# Designing a minibinder against TusB

The target is the sulfurtransferase complex subunit TusB from Gammaproteobacteria.

Target sequence: MPALHLLANPEAARTCLLAASDGDAVLLIGDGVFARRIAGRSGIRFGVLKDDAASRGLEPMAGLEVLTYDGFVEWVANFAKTVTWR

Starting binder sequence: SKEKEKKKAIKELEDLAKQAKGPNKKFFKDVAKHVKKKGSVDLKDLLRIYKKNFAKHPEALSDFVQIIRKNKDRSILAPLFAKLLIEIAKQQ

Co-folded model of the target and the binder:
Amino acid sequence: MPALHLLANPEAARTCLLAASDGDAVLLIGDGVFARRIAGRSGIRFGVLKDDAASRGLEPMAGLEVLTYDGFVEWVANFAKTVTWR
Amino acid sequence: SKEKEKKKAIKELEDLAKQAKGPNKKFFKDVAKHVKKKGSVDLKDLLRIYKKNFAKHPEALSDFVQIIRKNKDRSILAPLFAKLLIEIAKQQ
């Protein structure tokens, strides 16, 4: 069953990717946005919360879907479970 | 107008409460009471009310998300509810 991984701590990025399976998604939130270079694995959707990245002075990067708060709600609603990495 | 926005928010919260069950119904009712009393609601208020109503009922969050999703286009509070969900996720 597909899982949504909320990466809130950039230091957890490697562990998060090791736990993720094809069909999962990884969404960078809070300080997790500093891990934005981990995107690009086939079979995983990668996203970033727009406001969390903007408030930290980070520019959008290719390979990351940029989510508004409405997009966050849609992602949480569309995955079977949500796992937070802090 | 601030009074129009207050009345619209209260009506929205009461309508959401009608769609909801259990802890979610109580949450929307408690937020409506807050707006009636204080005139507005912010994220800090929502977090306080959420902790009171959901601390013992984490299973209710899935239904909460679905209610917010279904009503997002008509809800003036939808952005604030999304911020609440993000803050809950950061604290888990």

Every structure and binding outcome here is a computed prediction, and none was measured in an experiment.

1. What does R69M do to the starting design, our first template? Predicted binding is reduced. Arg69, on binder helix 4, lies against target Val73, Glu74 and Ala77, with a salt bridge to Glu74 and a hydrogen bond to Asn78. The mutant cannot be placed reliably on the target, plausibly because methionine offers length without arginine's charge or hydrogen-bond donors.

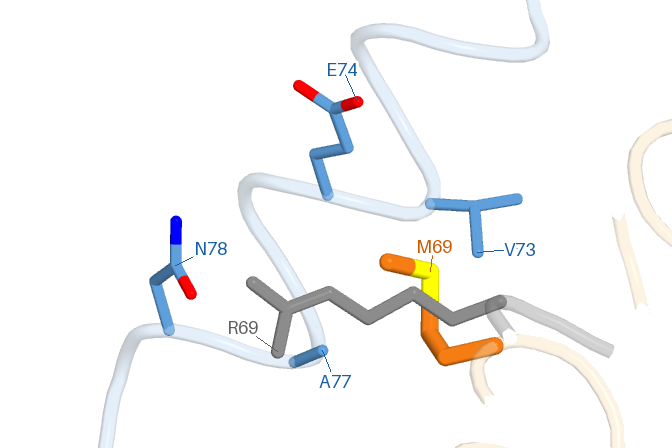
R69M is shown with the old side chain in gray, the new in orange, and target Val73, Glu74, Ala77 and Asn78 in blue. Here and below, any dashes link polar atoms that lie close in one sampled model; some don't hold up in repeat predictions, and the text doesn't count them.

2. What if K90D reverses a charge on binder helix 5? This is expected to hurt. Binder Lys90 pairs with target Asp52 and makes a backbone hydrogen bond to target Arg86. The mutant's contacts are uncertain, but an aspartate would probably repel Asp52.

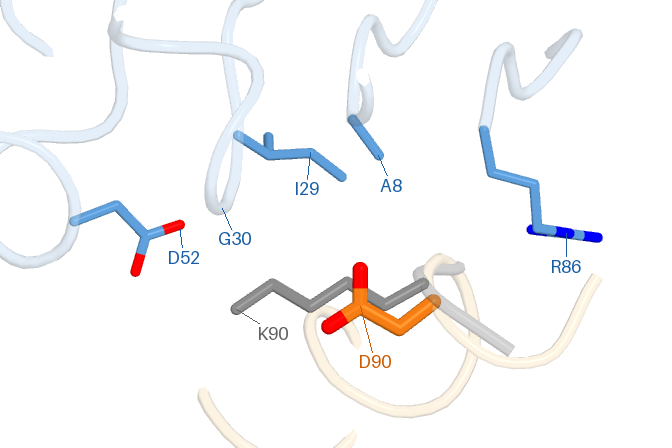
K90D is overlaid on the template's pose, near target Ile29, Asp52 and Arg86.

3. How does K72Y/L85V/K90E fare? Predicted binding falls. The binder gives up the loop lysine that pairs with target Glu74, shortens the leucine touching target Phe72, and again puts an acid in place of the partner of target Asp52. Any of these could matter, and no dependable model of the complex separates them.

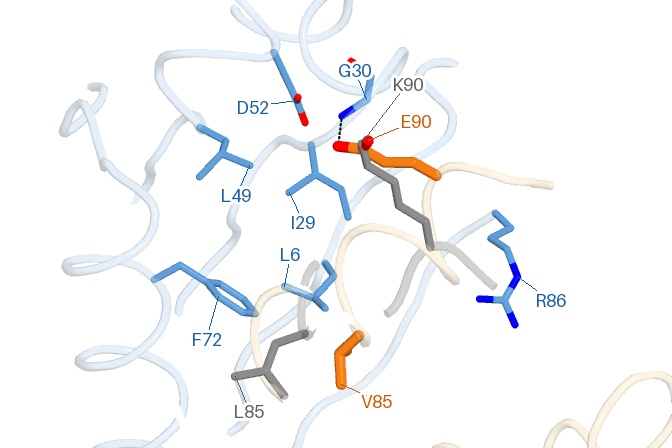
K90E and L85V appear with target residues including Asp52, Phe72 and Arg86.

4. And K72L/Q92R, which removes one positive charge and adds another? The pair is expected to hurt. Leucine cannot reproduce binder Lys72's salt bridge to target Glu74. Binder Gln92 has a backbone hydrogen bond to target Arg86, so an arginine there might meet a like charge, though the mutant's placement is unresolved.

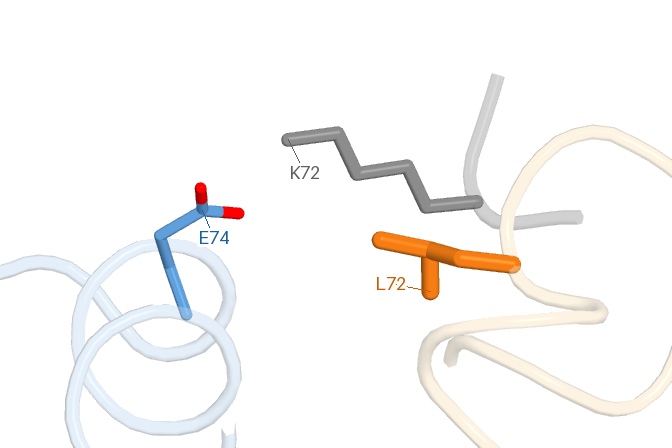
K72L is shown beside target Glu74.

5. What comes of V65Y/R69K/I76E? Predicted binding is essentially unchanged, and the template stays. Binder Val65 rests on target Val76 and Ala77, while binder Ile76, in a loop, has no steady partner. Lysine might preserve Arg69's attraction to target Glu74, but without a trustworthy structure we cannot tell harmless mutations from effects that cancel.

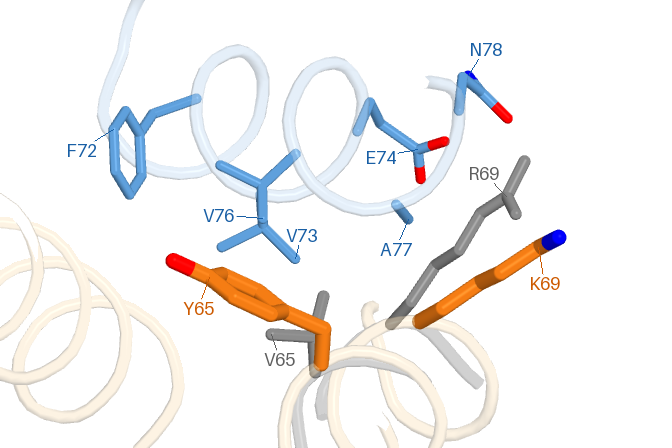
R69K and V65Y are overlaid on the template's pose, by target Glu74, Val76 and Ala77.

6. Where does K83L/L85M/Q92I take us? To weaker predicted binding. On binder helix 5, Lys83 leans on target Tyr69 and Leu85 on target Phe72, while the terminal Gln92 bonds to target Arg86 through the backbone. The replacements may fit these surfaces less well, but their contacts cannot be established, and none can be blamed alone.

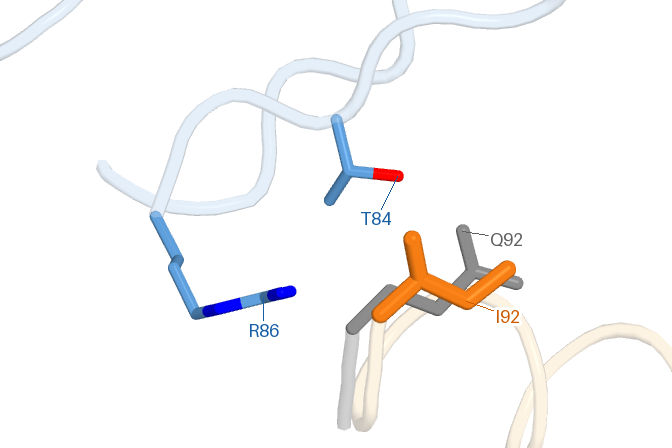
Q92I is superimposed on the template's pose, with target Thr84 and Arg86.

7. What should we expect from Q66L/A89S? Predicted binding is reduced. Binder Gln66 only grazes target Ala77, and binder Ala89 makes a backbone hydrogen bond to target Thr84. Serine could in principle keep that bond, and the mutant has no clear bound arrangement, so the contacts leave the loss unexplained.

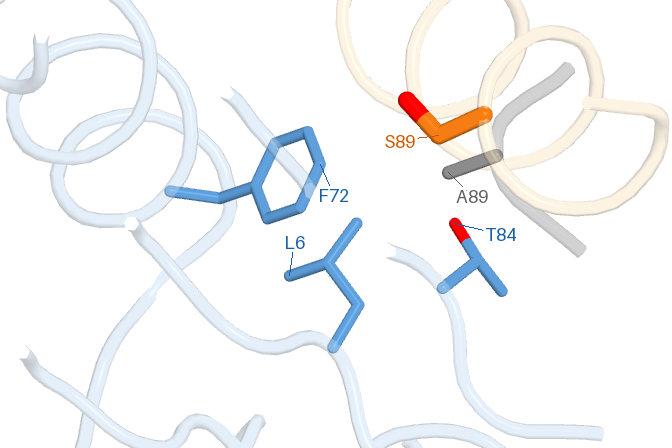
A89S is drawn with target Leu6, Phe72 and Thr84.

8. What happens with A78M/K90L, both on binder helix 5? Predicted binding is improved, and this mutant becomes the template. Binder Met78 reaches target Val73, where alanine had no lasting contact. Binder Leu90 gives up the salt bridge to target Asp52 but keeps the backbone bond to Arg86. Elsewhere, binder Lys72 settles against target Glu74, binder Ile86 leaves target Leu49, and binder Asp73 approaches the like-charged target Asp70. The added packing may outweigh these costs, although neither mutation can take sole credit.

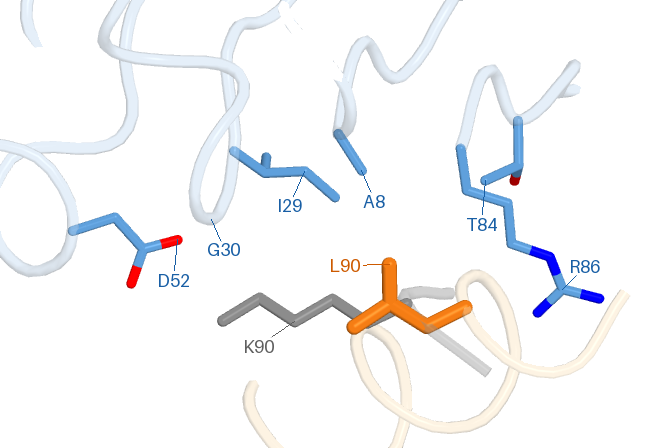
K90L is shown among target Ala8, Ile29, Asp52, Thr84 and Arg86.

9. How does this template respond to K83E/A89R? Predicted binding drops sharply, and no reliable complex emerges. Glutamate replaces the binder lysine lying on target Tyr69, and arginine replaces the small alanine beside target Thr84. Lost packing on the ring and a bulky charge in largely nonpolar surroundings are both possible causes.

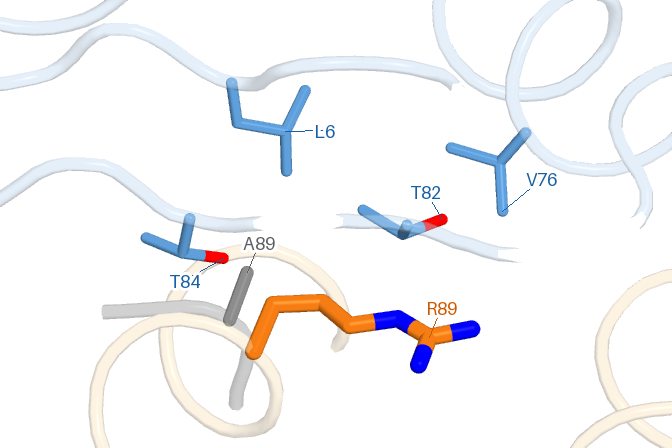
A89R appears with target Leu6, Val76, Thr82 and Thr84.

10. What about K83A alone? It is expected to hurt badly. Lysine's long hydrocarbon stem can lie along an aromatic ring, and alanine has little reach. Although the mutant's position is uncertain, this single mutation suggests that binder Lys83's contact with target Tyr69 matters a great deal.

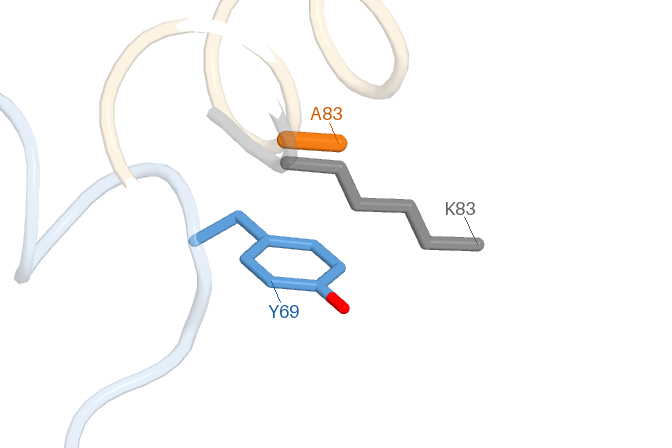
K83A is shown next to target Tyr69.

11. Does the extra carbon of V65L make a difference? Yes, predicted binding is greatly reduced. Binder Val65 fits against target Val76 and Ala77, whereas the leucine mutant finds no convincing placement. Leucine's shape may suit the spot poorly, but size alone is a doubtful explanation, since tyrosine was tolerated alongside other mutations in mutant 5.

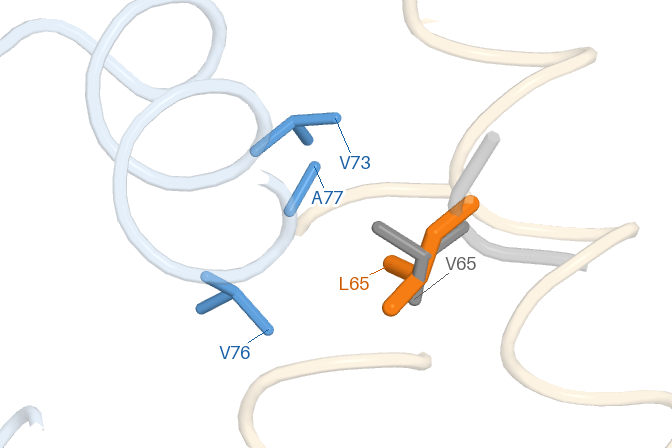
V65L is drawn with target Val73, Val76 and Ala77.

12. What follows from R69L/M78Q? Predicted binding declines. Binder Leu69 touches target Val73 and Glu74, but lacks arginine's salt bridge and its contact with Ala77. Binder Gln78 trades packing on target Val73 for a hydrogen bond to Asp70, and binder Lys72 no longer rests on target Glu74. The new contacts apparently do not repay the old.

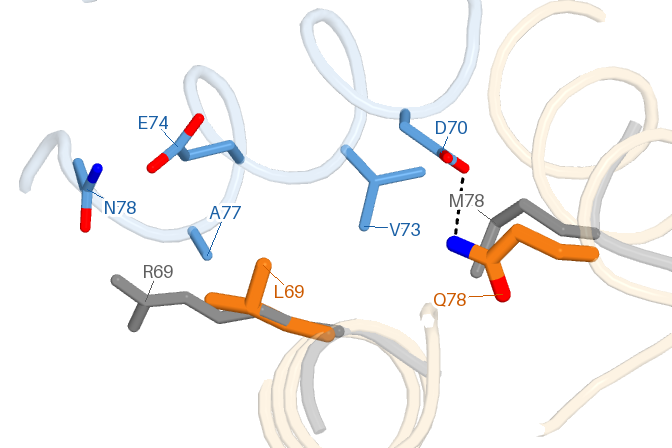
R69L and M78Q appear with target Asp70, Val73, Glu74 and Ala77.

13. Suppose binder helix 4 receives S62I/V65Y/R69Q: what then? The combination is expected to hurt greatly. Binder Ser62 has no regular contact, but Val65 and Arg69 both engage the target, and glutamine cannot form a salt bridge with target Glu74. Mutant 5 had the same tyrosine and kept the charge, which hints that charge matters. However, the templates and accompanying mutations differ, and neither mutant yields a dependable structure.

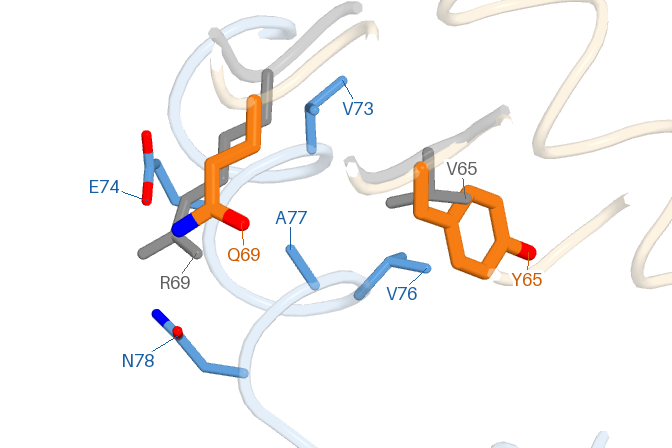
R69Q and V65Y are laid onto the template's pose, near target Glu74, Val76 and Ala77.

14. How does A82S/K83Y/A89L turn out? Predicted binding is reduced. Binder Ser82 and Tyr83 still touch target Tyr69. Binder Leu89 keeps the backbone bond to target Thr84 and adds packing against Leu6, Phe72 and Val76. Binder Leu90 also reaches target Ile29, while binder Lys72 loses its packing on target Glu74. With so much gained, the contacts do not readily explain the decline.

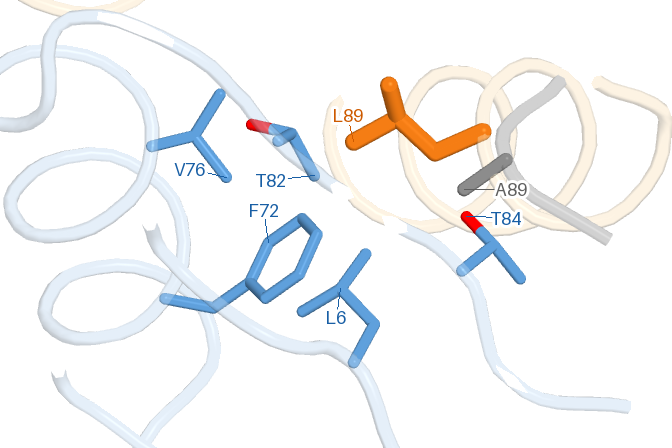
A89L is shown with target Leu6, Phe72, Val76, Thr82 and Thr84.

15. What does A89L do by itself? Predicted binding is greatly improved, giving us a new template. Binder Leu89 nestles against target Leu6, Val76 and Thr82, though the backbone bond to Thr84 is lost. Binder Leu85 now meets target Val76 too, and binder Leu90 meets target Ile29 and Thr84. Leucine probably fills a hydrophobic space that alanine left open. By inference, A82S, K83Y or both masked this benefit in the previous mutant.

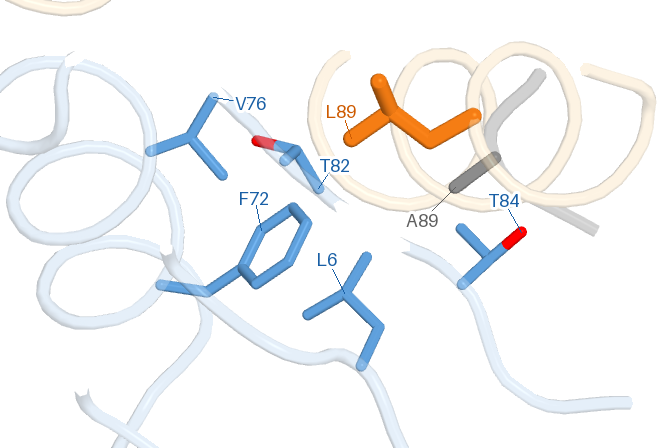
A89L is drawn among target Leu6, Phe72, Val76, Thr82 and Thr84.

16. What is the effect of L90Q? It is expected to hurt. Binder Gln90 retains leucine's contacts with target Ile29 and Thr84 and the backbone bond to Arg86, and binder Leu89 even regains its bond to target Thr84. The likely difference is chemical: burying a polar amide against isoleucine means shedding water with little in return.

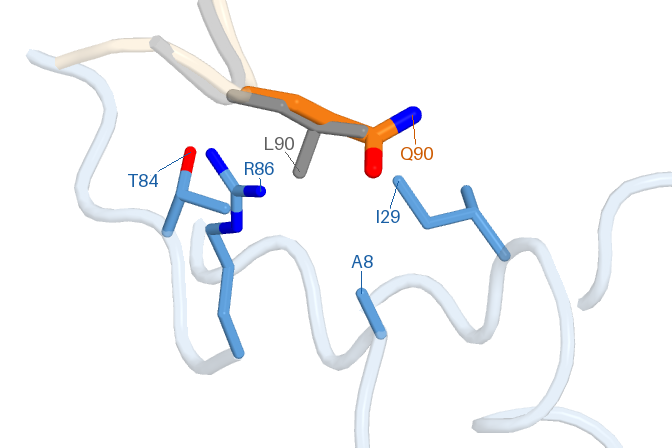
L90Q appears with target Ala8, Ile29, Thr84 and Arg86.

17. Where does K8A/I68L/Q91F lead? It is expected to help, and all three mutations enter the template. Binder position 8, on helix 1, has no steady target contact before or after. Binder Leu68 touches target Val73, as isoleucine did, and binder Phe91 lies against target Arg86, which glutamine only brushed. Binder Asp73 gains a backbone hydrogen bond to target Asp70, and binder Leu90 reaches target Ala8. An aromatic ring against arginine is often favorable, but its contribution is not isolated here.

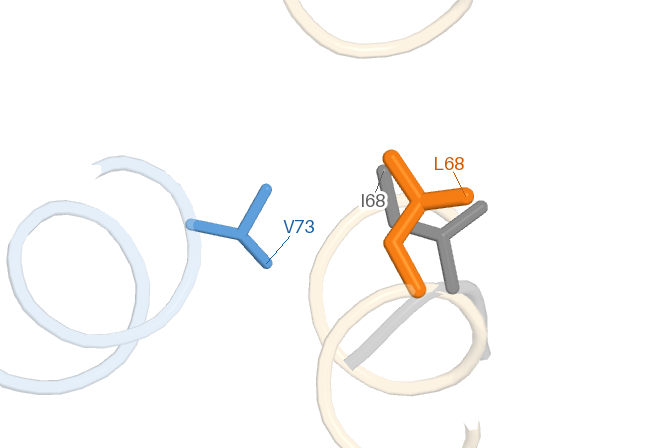
I68L is shown beside target Val73.

18. What do we get from R69L/D73T/L90R? A large reduction in predicted binding. Binder Leu69 still touches target Glu74 but loses the salt bridge, the Ala77 contact and the Asn78 hydrogen bond. Binder Thr73 removes a like charge near target Asp70, yet the backbone bond goes too, as does binder Lys72's packing there. Binder Arg90 keeps its bond to target Arg86 but leaves Ala8, Ile29 and Thr84, and binder Phe91 slips off target Arg86. New backbone bonds from binder Leu89 and Gln92 seem too little to compensate.

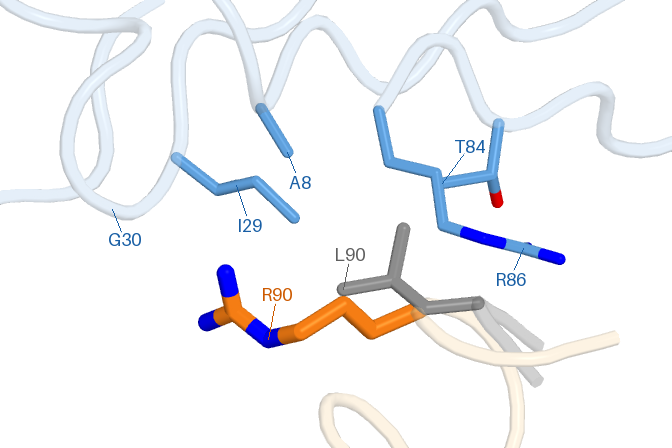
L90R is drawn with target Ala8, Ile29, Gly30, Thr84 and Arg86.

19. How does L68A compare with the template? Predicted binding is reduced. Binder Leu68 sits against target Val73, which alanine scarcely reaches, and the backbone bond between binder Asp73 and target Asp70 disappears. A larger hydrophobic side chain here probably both covers the valine and steadies the nearby binder loop.

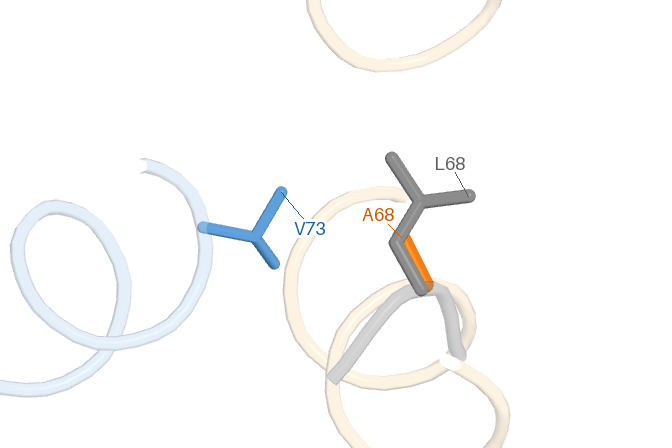
L68A appears next to target Val73.

The best design overall is mutant 17, which carries K8A/I68L/A78M/A89L/K90L/Q91F. Its predicted binding is greatly improved over the start, and its interface is modelled with confidence.

Final binder sequence: SKEKEKKAAIKELEDLAKQAKGPNKKFFKDVAKHVKKKGSVDLKDLLRIYKKNFAKHPEALSDFVQILRKNKDRSILMPLFAKLLIEILLFQ

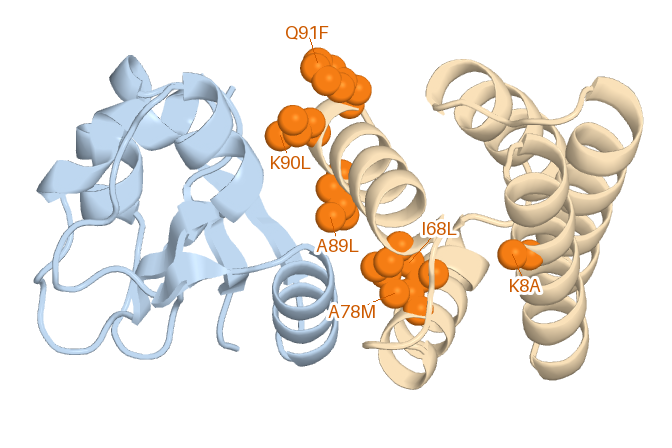
The whole final complex shows the target in pale blue, the binder in pale orange, and side chains that differ from the start as orange spheres.

So what does TusB want from a binder? The predictions favor hydrophobic side chains near the end of helix 5. The clearest case is leucine at binder position 89, against target Leu6 and Val76. Leucine also suits binder position 90, against target Ala8, Ile29 and Thr84. Binder Leu85 and Ile86 cover target Phe72, while binder Met78, Pro79, Ala82 and Lys83 surround target Tyr69 in the final model. Binder Met78, like Phe91 against target Arg86, is supported only in combination with other mutations.

On helix 4 and the following loop, the predictions favor a mixture of packing and positive charge. That means valine at binder position 65 against target Val76 and Ala77, a large aliphatic residue at 68 against target Val73, and binder Arg69 and Lys72 paired with target Glu74.

They disfavor trimming binder positions 68 or 83 to alanine, removing the charge at 69, putting leucine at 65, and placing an acid or glutamine at 90. Hydrophobic bulk is expected to help where it fits an open nonpolar surface, provided the charged contacts with target Glu74 are kept.